Antibody mutations against a Bilophila Mor domain

A tyrosine on a strand, flanked by prolines from a nearby helix and loop, was the landmark of our site on the Mor transcription activator domain-containing protein from Bilophila. Every structure and every effect on binding here came from prediction, and none was measured.

The target: MSEALTAESLSGPLRSVAERLGMPFVFRLVEHFGGTTVAIPSGSAGKKQYRRLCAALGDESASALCREFARRAIYIPNLKQAMLDKRNSSLNMERDELAGKGHSERTLVAILARRYSLSERQVWRILKQPRTPGEATQ

The starting antibody Fv: VH: EVQLVESGGGLVQPGGSLRLSCAASGFTDDYFLLHWVRQAPGKGLEWVASIYTGYDYTSYADSVKGRFTISADTSKNTAYLQMNSLRAEDTAVYYCARVSVDDETGGLRFYWGQGTLVTVSS VL: DIQMTQSPSSLSASVGDRVTITCRASQSINNNFAWYQQKPGKAPKLLIYSASNLASGVPSRFSGSRSGTDFTLTISSLQPEDFATYYCQQHKGEQLTFGQGTKVEIK

Structure prediction before any mutation:
């Protein structure tokens, strides 16, 4: 079985984010900050930039980002079609794993929406699309 | 203390080439976002090109696309602007500007060099 | 392409005056916006970053604000050292765009 997207297929700071915080975190960053440079503060409470990160990513995720990448300016590239395809393949693989663990369709859609920073409607749309060539259609 | 020093400017004939350098010291970032910005005599600021060293991504203003190439050598903490097929309208002071994080506020801060003059004249 | 429309192109003011300079972005740039001061023969000096945050060492008489795509620099009480040219700048993504500049002259 091959994964459509891994930390090894990324470069630079996004590879580091994938290795430390996971691939769904990378796609969340790209969804919220794609095409911009993100300043990662060294502290937390009282800093305007930290509050912006919390508003976008949630407290736990913002705290983790600031802990691992403090004092870095990270350019987050825009989504490209190839990256969208990799995201969708990763999402479909995680859907199969969650279903194999017994999660209902409704529950796994909510989990995936949260992990990938997508609406549930967007997740349903992705899951209904034909899968990429070379993947078994089930 | 951080510093940015541009070099490589000078007088060149139309159609000629120059290579500008931007040497940085006092920065601790693993990778950086850097811009070249120029200012023609008596005119405003004009963005020329950008590089983010984390991905080797570059971007160019339409006025220089195909003629200028931005690059960086992270081991030397130096960025470059290769300028080919120079025209009279390329005459300007060229600044490099580097983005970092302001530790006091947690936001982005731009640091600027002093500029280097490029004169394109017959 | 994101265009930055800065106004006015110049103004004359006296020490102590309140000065307002505006800049409009052609599309949403959120807070990817800065104000700079430049004096002849010098590199631009950062005044305001992220639309409203005062840069380190900049006097508190300077302030910035955003309403949608409209950005404002205010100098509450103009001082002799504030006579300069001011530029707005957007930095959404890798590309930068500057306003045309506002020259603030002594009256």
């Amino acid at each position: 079985m091959s994964e459509a997207l891994t930390a090894e297929s990324l470069s630079g700071p996004l590879r580091s984010v994938a290795e430390r915080l996971g691939m769904p975190f990378v796609f969340r960053l790209v969804e919220h900050f794609g095409g911009t440079t993100v300043a990662i503060p060294s502290g937390s409470a009282g800093k305007k930039q930290y509050r912006r990160l919390c508003a976008a990513l949630g407290d736990e995720s913002a705290s983790a980002l600031c802990r691992e990448f403090a004092r870095r300016a990270i350019y987050i590239p825009n989504l490209k079609q190839a990256m969208l395809d990799k995201r969708n393949s990763s999402l479909n693989m995680e859907r199969d794993e969650l279903a194999g663990k017994g999660h209902s369709e409704r529950t796994l859609v909510a989990i995936l929406a949260r992990r990938y920073s997508l609406s549930e409607r967007q997740v349903w749309r992705i899951l209904k699309q034909p899968r990429t060539p070379g993947e078994a259609t089930q | 203390e951080v510093q940015l020093v541009e070099s490589g400017g000078g007088l060149v004939q139309p159609g000629g080439s120059l290579r500008l350098s931007c040497a940085a010291s006092g920065f601790t970032d693993d990778y950086f976002l850097l811009h070249w910005v120029r200012q023609a005599p008596g005119k405003g600021l004009e963005w020329v090109a950008s590089i983010y060293t984390g991905y080797d991504y570059t971007s160019y203003a339409d006025s220089v696309k195909g003629r200028f190439t931005i690059s960086a050598d992270t081991s030397k903490n130096t960025a470059y602007l290769q300028m080919n097929s120079l025209r009279a309208e390329d005459t300007a002071v060229y600044y490099c500007a580097r983005v970092s994080v302001d530790d006091e506020t947690g936001g982005l801060r731009f640091y600027w060099g002093q500029g280097t003059l490029v004169t394109v004249s017959s | 392409d994101i265009q930055m429309t800065q106004s006015p192109s110049s103004l004359s003011a006296s020490v102590g005056d309140r000065v307002t300079i505006t800049c409009r972005a052609s599309q949403s740039i959120n807070n990817n916006f800065a104000w700079y001061q430049q004096k002849p023969g010098k590199a631009p000096k950062l005044l305001i970053y992220s639309a409203s945050n005062l840069a380190s060492g900049v006097p508190s008489r300077f302030s910035g604000s955003r309403s949608g795509t409209d950005f404002t620099l205010t100098i509450s009480s103009l001082q002799p050292e504030d006579f300069a040219t001011y530029y707005c700048q957007q930095h959404k993504g890798e590309q930068l765009t500057f306003g045309q500049g506002t020259k603030v002259e002594i009256k």

H: and L: mark the antibody's heavy and light chains, each numbered sequentially. Residues without a prefix belong to the target.

Step 1. We began with H:Y55M + L:G93F. H:Tyr55, in CDR-H2, lay against Ser11 through Leu14, Tyr75 and Pro77, and hydrogen-bonded to the Tyr75 backbone. L:Gly93 grazed Gly35 and Tyr75. The modeled complex suggested much looser binding than for the running best, here the starting design. No reliable pose emerged. Losing the ring or crowding the glycine's space could have been responsible.

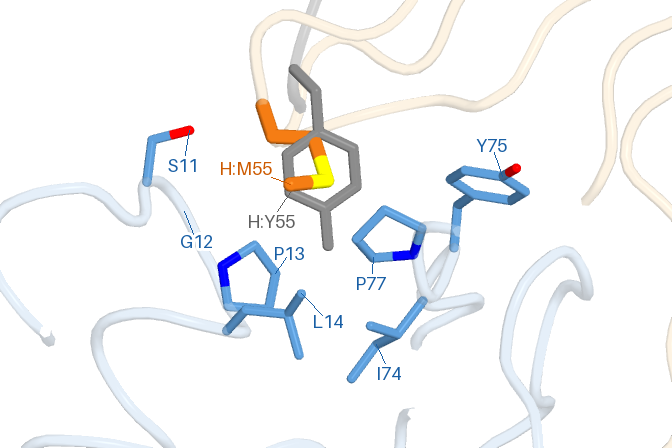
H:Y55M beside Pro13, Tyr75 and Pro77, with the old side chain gray, the new one orange and target residues blue. Here and below, any dashes link polar atoms that lie close in one sampled model; the description keeps to bonds found in a majority of the models.

Step 2. H:D30E + H:Y55A + H:T105N changed the same tyrosine, an aspartate salt-bridged to Arg72, and a threonine brushing Lys47 through Gln49. With these engineered in, the target was predicted to find a far looser partner. The pose was uncertain. Alanine probably left the tyrosine's space empty, though the other mutations may have contributed.

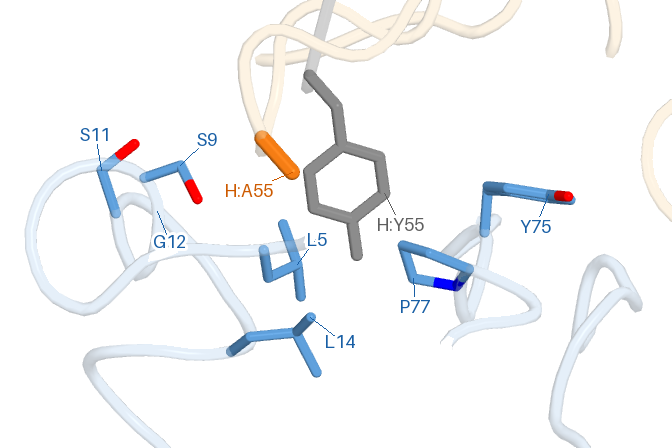
H:Y55A near Gly12, Leu14, Tyr75 and Pro77.

Step 3. In H:L33P + H:D103R + L:S50A, the leucine had rested on Thr37, the aspartate had a backbone hydrogen bond with Lys47, and the serine skimmed Arg52. The set appeared to impair predicted binding severely, leaving no trustworthy pose. Arginine may have been repelled by this basic patch, or proline may have distorted CDR-H1.

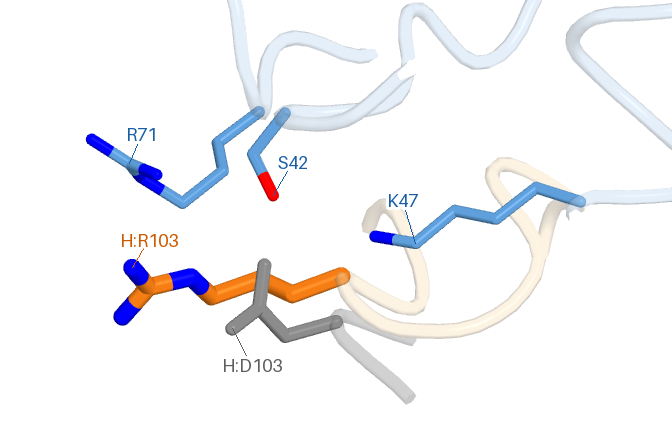
H:D103R near Ser42, Lys47 and Arg71, overlaid on the earlier design's pose.

Step 4. H:Y55I alone replaced the tyrosine lying against Pro13, Tyr75 and Pro77. It greatly weakened predicted binding, and the antibody found no convincing placement. So hydrophobicity was apparently not enough: isoleucine has neither a flat ring to lay against prolines nor a hydroxyl to offer the backbone.

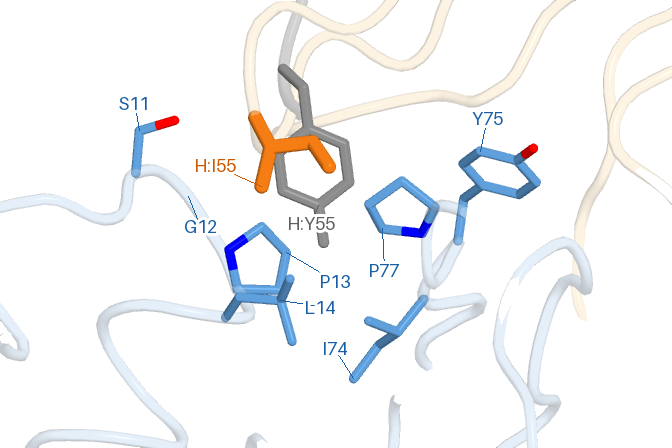
H:Y55I among Pro13, Ile74, Tyr75 and Pro77.

Step 5. L:N31D + L:K92Y altered an asparagine at the fringe of Arg52 and a lysine just reaching Gly35 and Thr36. Introduced into the running best, the pair produced a predicted gain in binding, and we kept both. L:Asp31 formed a salt bridge with Lys48, and L:Tyr92 packed against Thr36. Elsewhere, H:Tyr57 hydrogen-bonded to Tyr75 and L:Glu94 settled against Gly35. Charge pairing and added packing could both have helped.

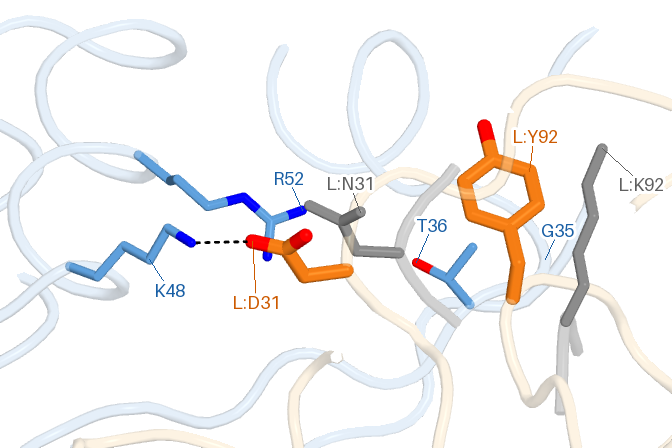
L:N31D + L:K92Y with Gly35, Thr36, Lys48 and Arg52.

Step 6. H:D29E + H:G54R + H:Y55K changed an aspartate grazing Arg71, a glycine skirting Ser11 through Pro13, and the tyrosine beside it. Modeling suggested far looser binding than for the running best, with no dependable pose. Positive charges plausibly suited this largely nonpolar patch poorly, although losing the tyrosine might have sufficed.

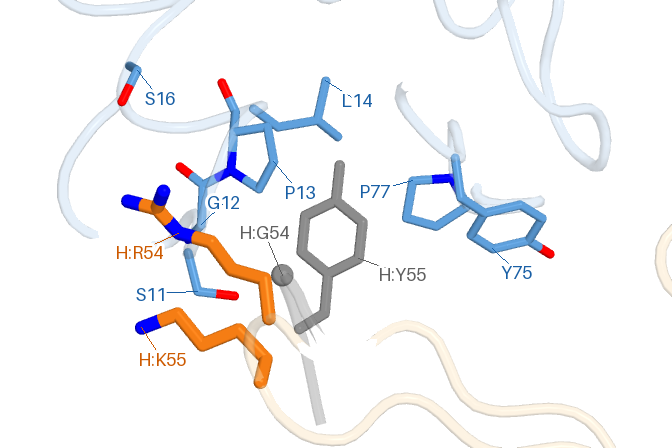
H:G54R + H:Y55K near Pro13, Ser16 and Tyr75, overlaid on the earlier design's pose.

Step 7. H:Y55V + H:Y57V + H:G107F replaced both tyrosines that met Tyr75, plus a CDR-H3 glycine close to Ala39 and Gln49. The target was expected to find this a much looser partner. The pose was unresolved, but valines seemed too short to cover what the rings had covered.

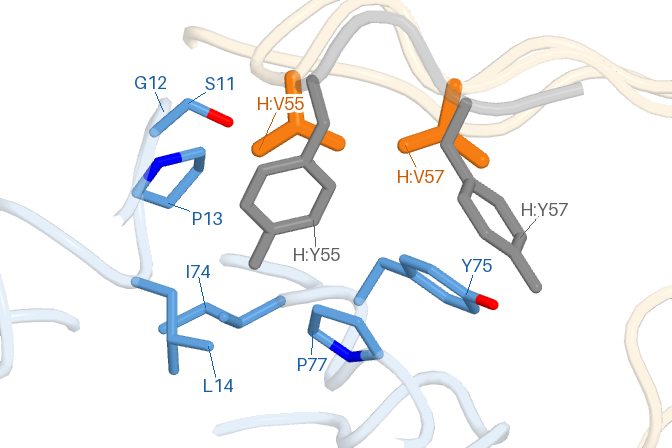
H:Y55V + H:Y57V near Pro13, Tyr75 and Pro77.

Step 8. Next came H:Y52G + H:V99K + H:V101S. H:Tyr52 touched Pro13 and Tyr75 and hydrogen-bonded to the Ala73 backbone. H:Val99 brushed Ala73, while H:Val101 sat against Ala39 and Arg71 through Ala73. Predicted binding appeared badly impaired, and no pose was credible. Together, the mutations probably stripped away nonpolar packing while bringing a positive charge near the arginines.

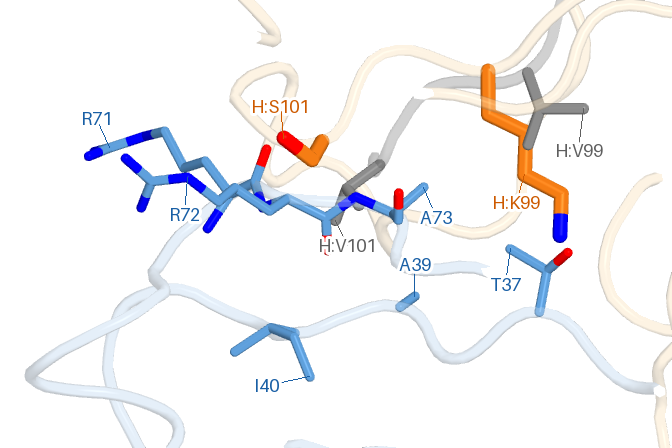
H:V99K + H:V101S near Ala39, Arg71, Arg72 and Ala73, overlaid on the earlier design's pose.

Step 9. H:Y31V + H:G107D + L:D31T changed a tyrosine resting on Pro13, the glycine near Ala39 and Gln49, and the aspartate paired with Lys48. This sharply weakened computed binding, leaving the placement in doubt. Threonine could not form the salt bridge, but that was only one possible cause.

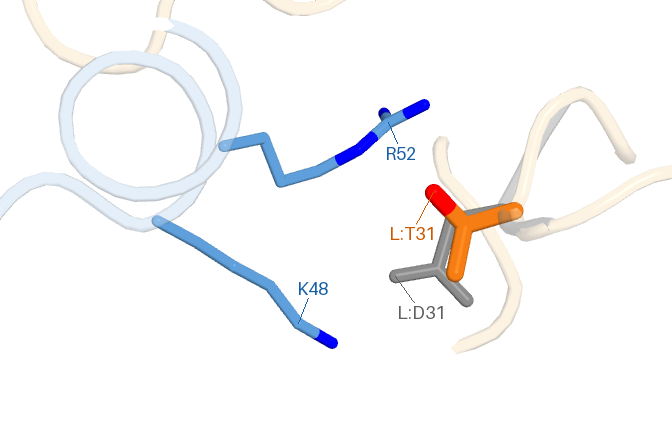
L:D31T near Lys48 and Arg52, overlaid on the earlier design's pose.

Step 10. In H:L108F + L:G93S + L:E94Y, the leucine had lain on Thr37 and Ala39, and the glycine had grazed Gly35. The glutamate had packed against Gly35, sharing a backbone hydrogen bond with it, and had also bonded to Asn78. Added to the running best, the set produced a predicted loss in binding. H:Phe108 reached further, to Val38 and Ala73, and L:Ser93 made only glancing contact. L:Tyr94 leaned on Tyr75 without the glutamate's hydrogen bonds, whose loss may have outweighed the extra packing.

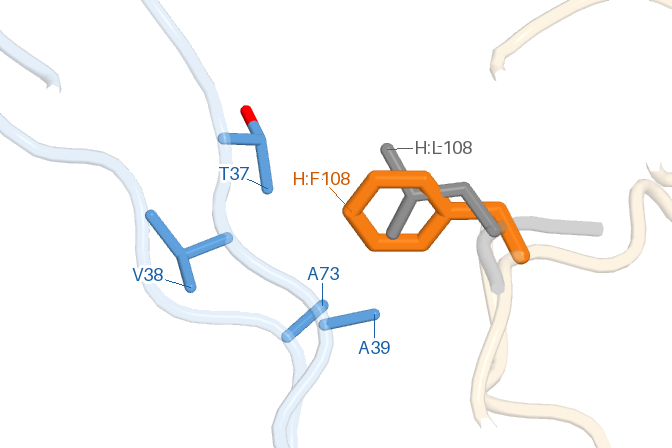
H:L108F beside Thr37, Val38, Ala39 and Ala73.

Step 11. H:G107F revisited, on its own, the glycine bordering Ala39 and Gln49. The model suggested looser binding than for the running best. The new ring packed against Lys48 and Gln49, so added contact was not enough. Perhaps the loop needed glycine's flexibility, or this polar patch suited a ring poorly.

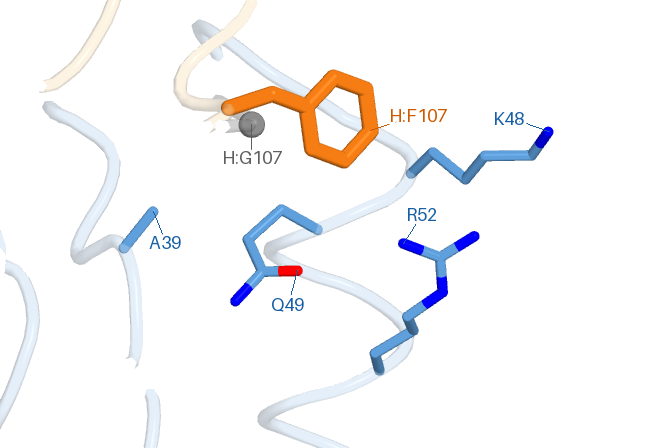
H:G107F near Ala39, Lys48, Gln49 and Arg52.

Step 12. L:S52D changed a CDR-L2 serine that only just reached Lys48. With it engineered in, the target was predicted to find a tighter partner, and it joined the running best. The aspartate formed a salt bridge with Lys48, although H:Tyr57 lost its hydrogen bond to Tyr75. This single mutation supported the idea that the basic helix welcomed negative charge.

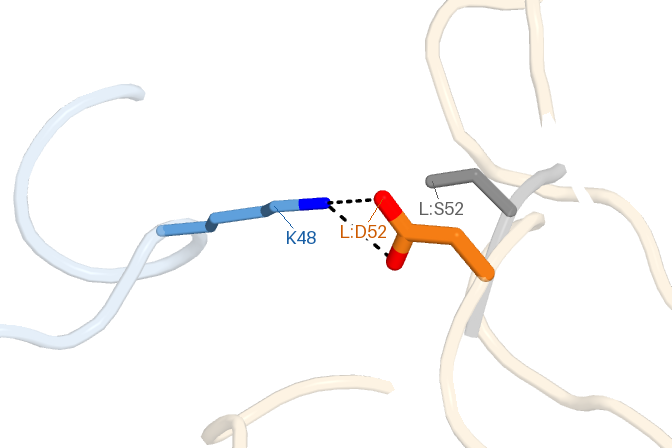
L:S52D beside Lys48.

Step 13. In H:F32Y + H:Y52L + H:S100V, only H:Tyr52 had held steady contacts, against Pro13, Ile74, Tyr75 and the Ala73 backbone. The set appeared to improve predicted binding and was carried forward. H:Leu52 kept Pro13, while the other new residues stayed off the target. H:Tyr31 shifted from Pro13 to Arg72, H:Leu33 from Thr37 to Ala73, and H:Tyr55 from Ser11 to Ser16. The loops seemed to have reseated, though no single mutation could be credited.

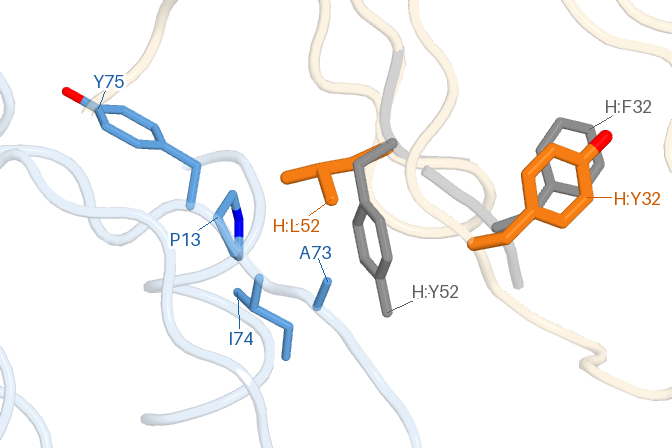
H:F32Y + H:Y52L with Pro13, Ala73, Ile74 and Tyr75, the old binder overlaid on the new pose.

Step 14. H:T53A + L:N32S + L:A55Q altered residues with no lasting target contact. It strengthened predicted binding, and we kept all three. The replacements made no steady contact either, but H:Tyr57 gained packing against Gly12 and Pro77. Any benefit was presumably indirect, perhaps through loop shape.

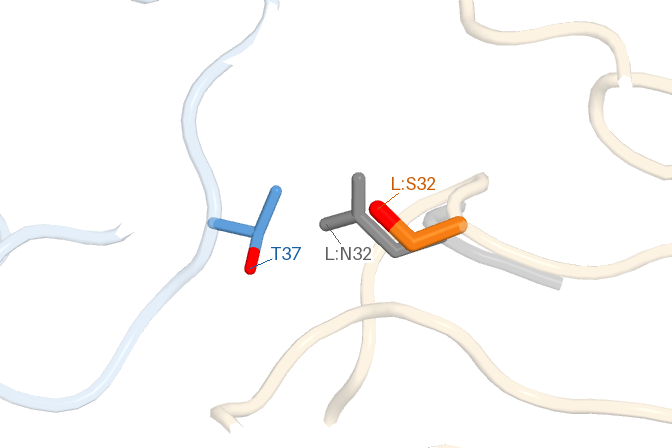
L:N32S near Thr37.

Step 15. L:Q95P changed a CDR-L3 glutamine that stood clear of the target. In the running best, it produced a predicted loss in binding. Proline also stayed clear, but L:Gly93 lost its backbone hydrogen bond to Thr37, and H:Tyr57 left Gly12. Proline's constrained backbone may have pulled the loop out of register.

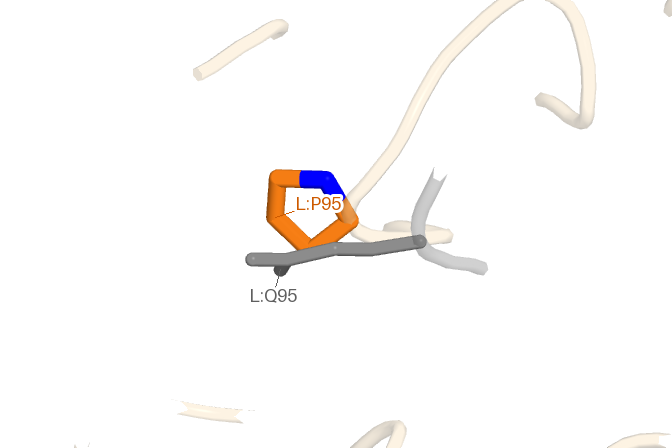
L:Q95P, with no target residue close enough to draw.

Step 16. H:L33F + L:Q55A + L:Y92K changed the leucine on Ala73, a glutamine away from the target, and the tyrosine that packed against Thr36 and shared a backbone hydrogen bond with Thr37. The modeled complex suggested much looser binding than for the running best. L:Lys92 kept the tyrosine's contacts, and L:Ala55 made no steady ones. H:Phe33 met Thr37 instead of Ala73, H:Leu52 lost Tyr75, and H:Tyr55 lost Ser16 and Ile74. The larger ring may have displaced CDR-H2, though the light-chain reversions could also have mattered.

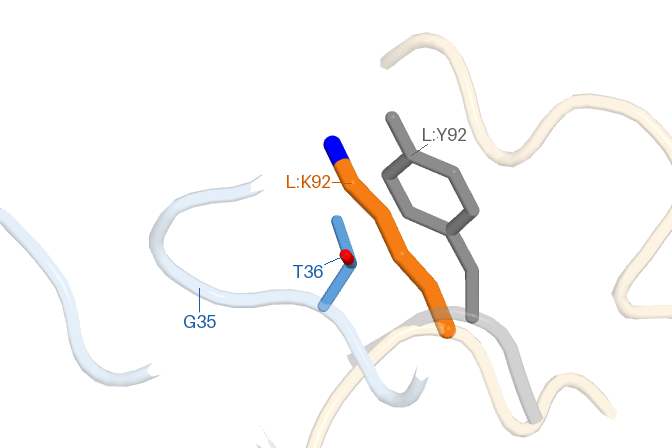
L:Y92K beside Gly35 and Thr36.

The best design overall came from step 14 and combined the mutations of steps 5, 12, 13 and 14. Its interface was confidently modeled, and its predicted binding far exceeded that of the start.

Its sequence: VH: EVQLVESGGGLVQPGGSLRLSCAASGFTDDYYLLHWVRQAPGKGLEWVASILAGYDYTSYADSVKGRFTISADTSKNTAYLQMNSLRAEDTAVYYCARVVVDDETGGLRFYWGQGTLVTVSS VL: DIQMTQSPSSLSASVGDRVTITCRASQSINDSFAWYQQKPGKAPKLLIYSADNLQSGVPSRFSGSRSGTDFTLTISSLQPEDFATYYCQQHYGEQLTFGQGTKVEIK

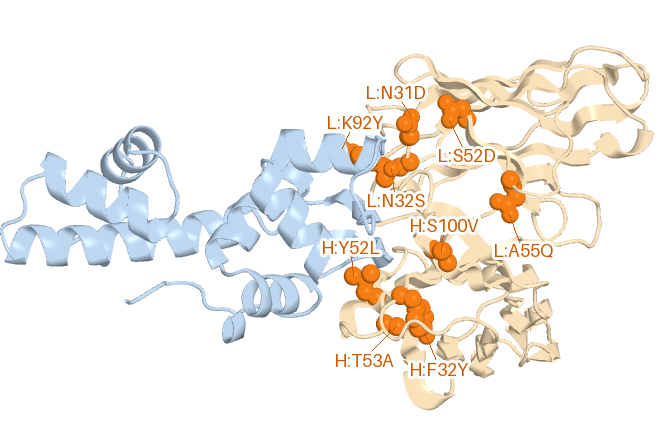
The final complex, with the target pale blue, the binder pale orange and side chains differing from the start as orange spheres.

So what did this target want? The predictions favored tyrosines at H:55 and H:57, together covering Gly12, Pro13, Ser16, Ile74, Tyr75 and Pro77, with leucine beside them at H:52. Every variant lacking H:Tyr55 lost its pose, though no other aromatic was tried. Aliphatic side chains at H:33, H:99, H:101 and H:108 covered the surface around Ala39 and Ala73, while H:Tyr31 lay against Arg72.

Near Lys48 and Arg52, the predictions favored aspartates at L:31 and L:52. In the final model L:Asp31 bridged to both, the L:Asp52 bridge was no longer evident, and framework L:Arg66 remained a like charge near Lys48. L:Tyr92 and L:Gly93 held Thr37 through backbone hydrogen bonds, as H:Asp103 did Lys47.

The predictions argued against removing the H:55 ring, or placing phenylalanine at H:107 or proline at L:95. Less certainly, since these came in combinations, they disfavored larger rings at H:33 and H:108 and new positive charges facing the target's lysines and arginines.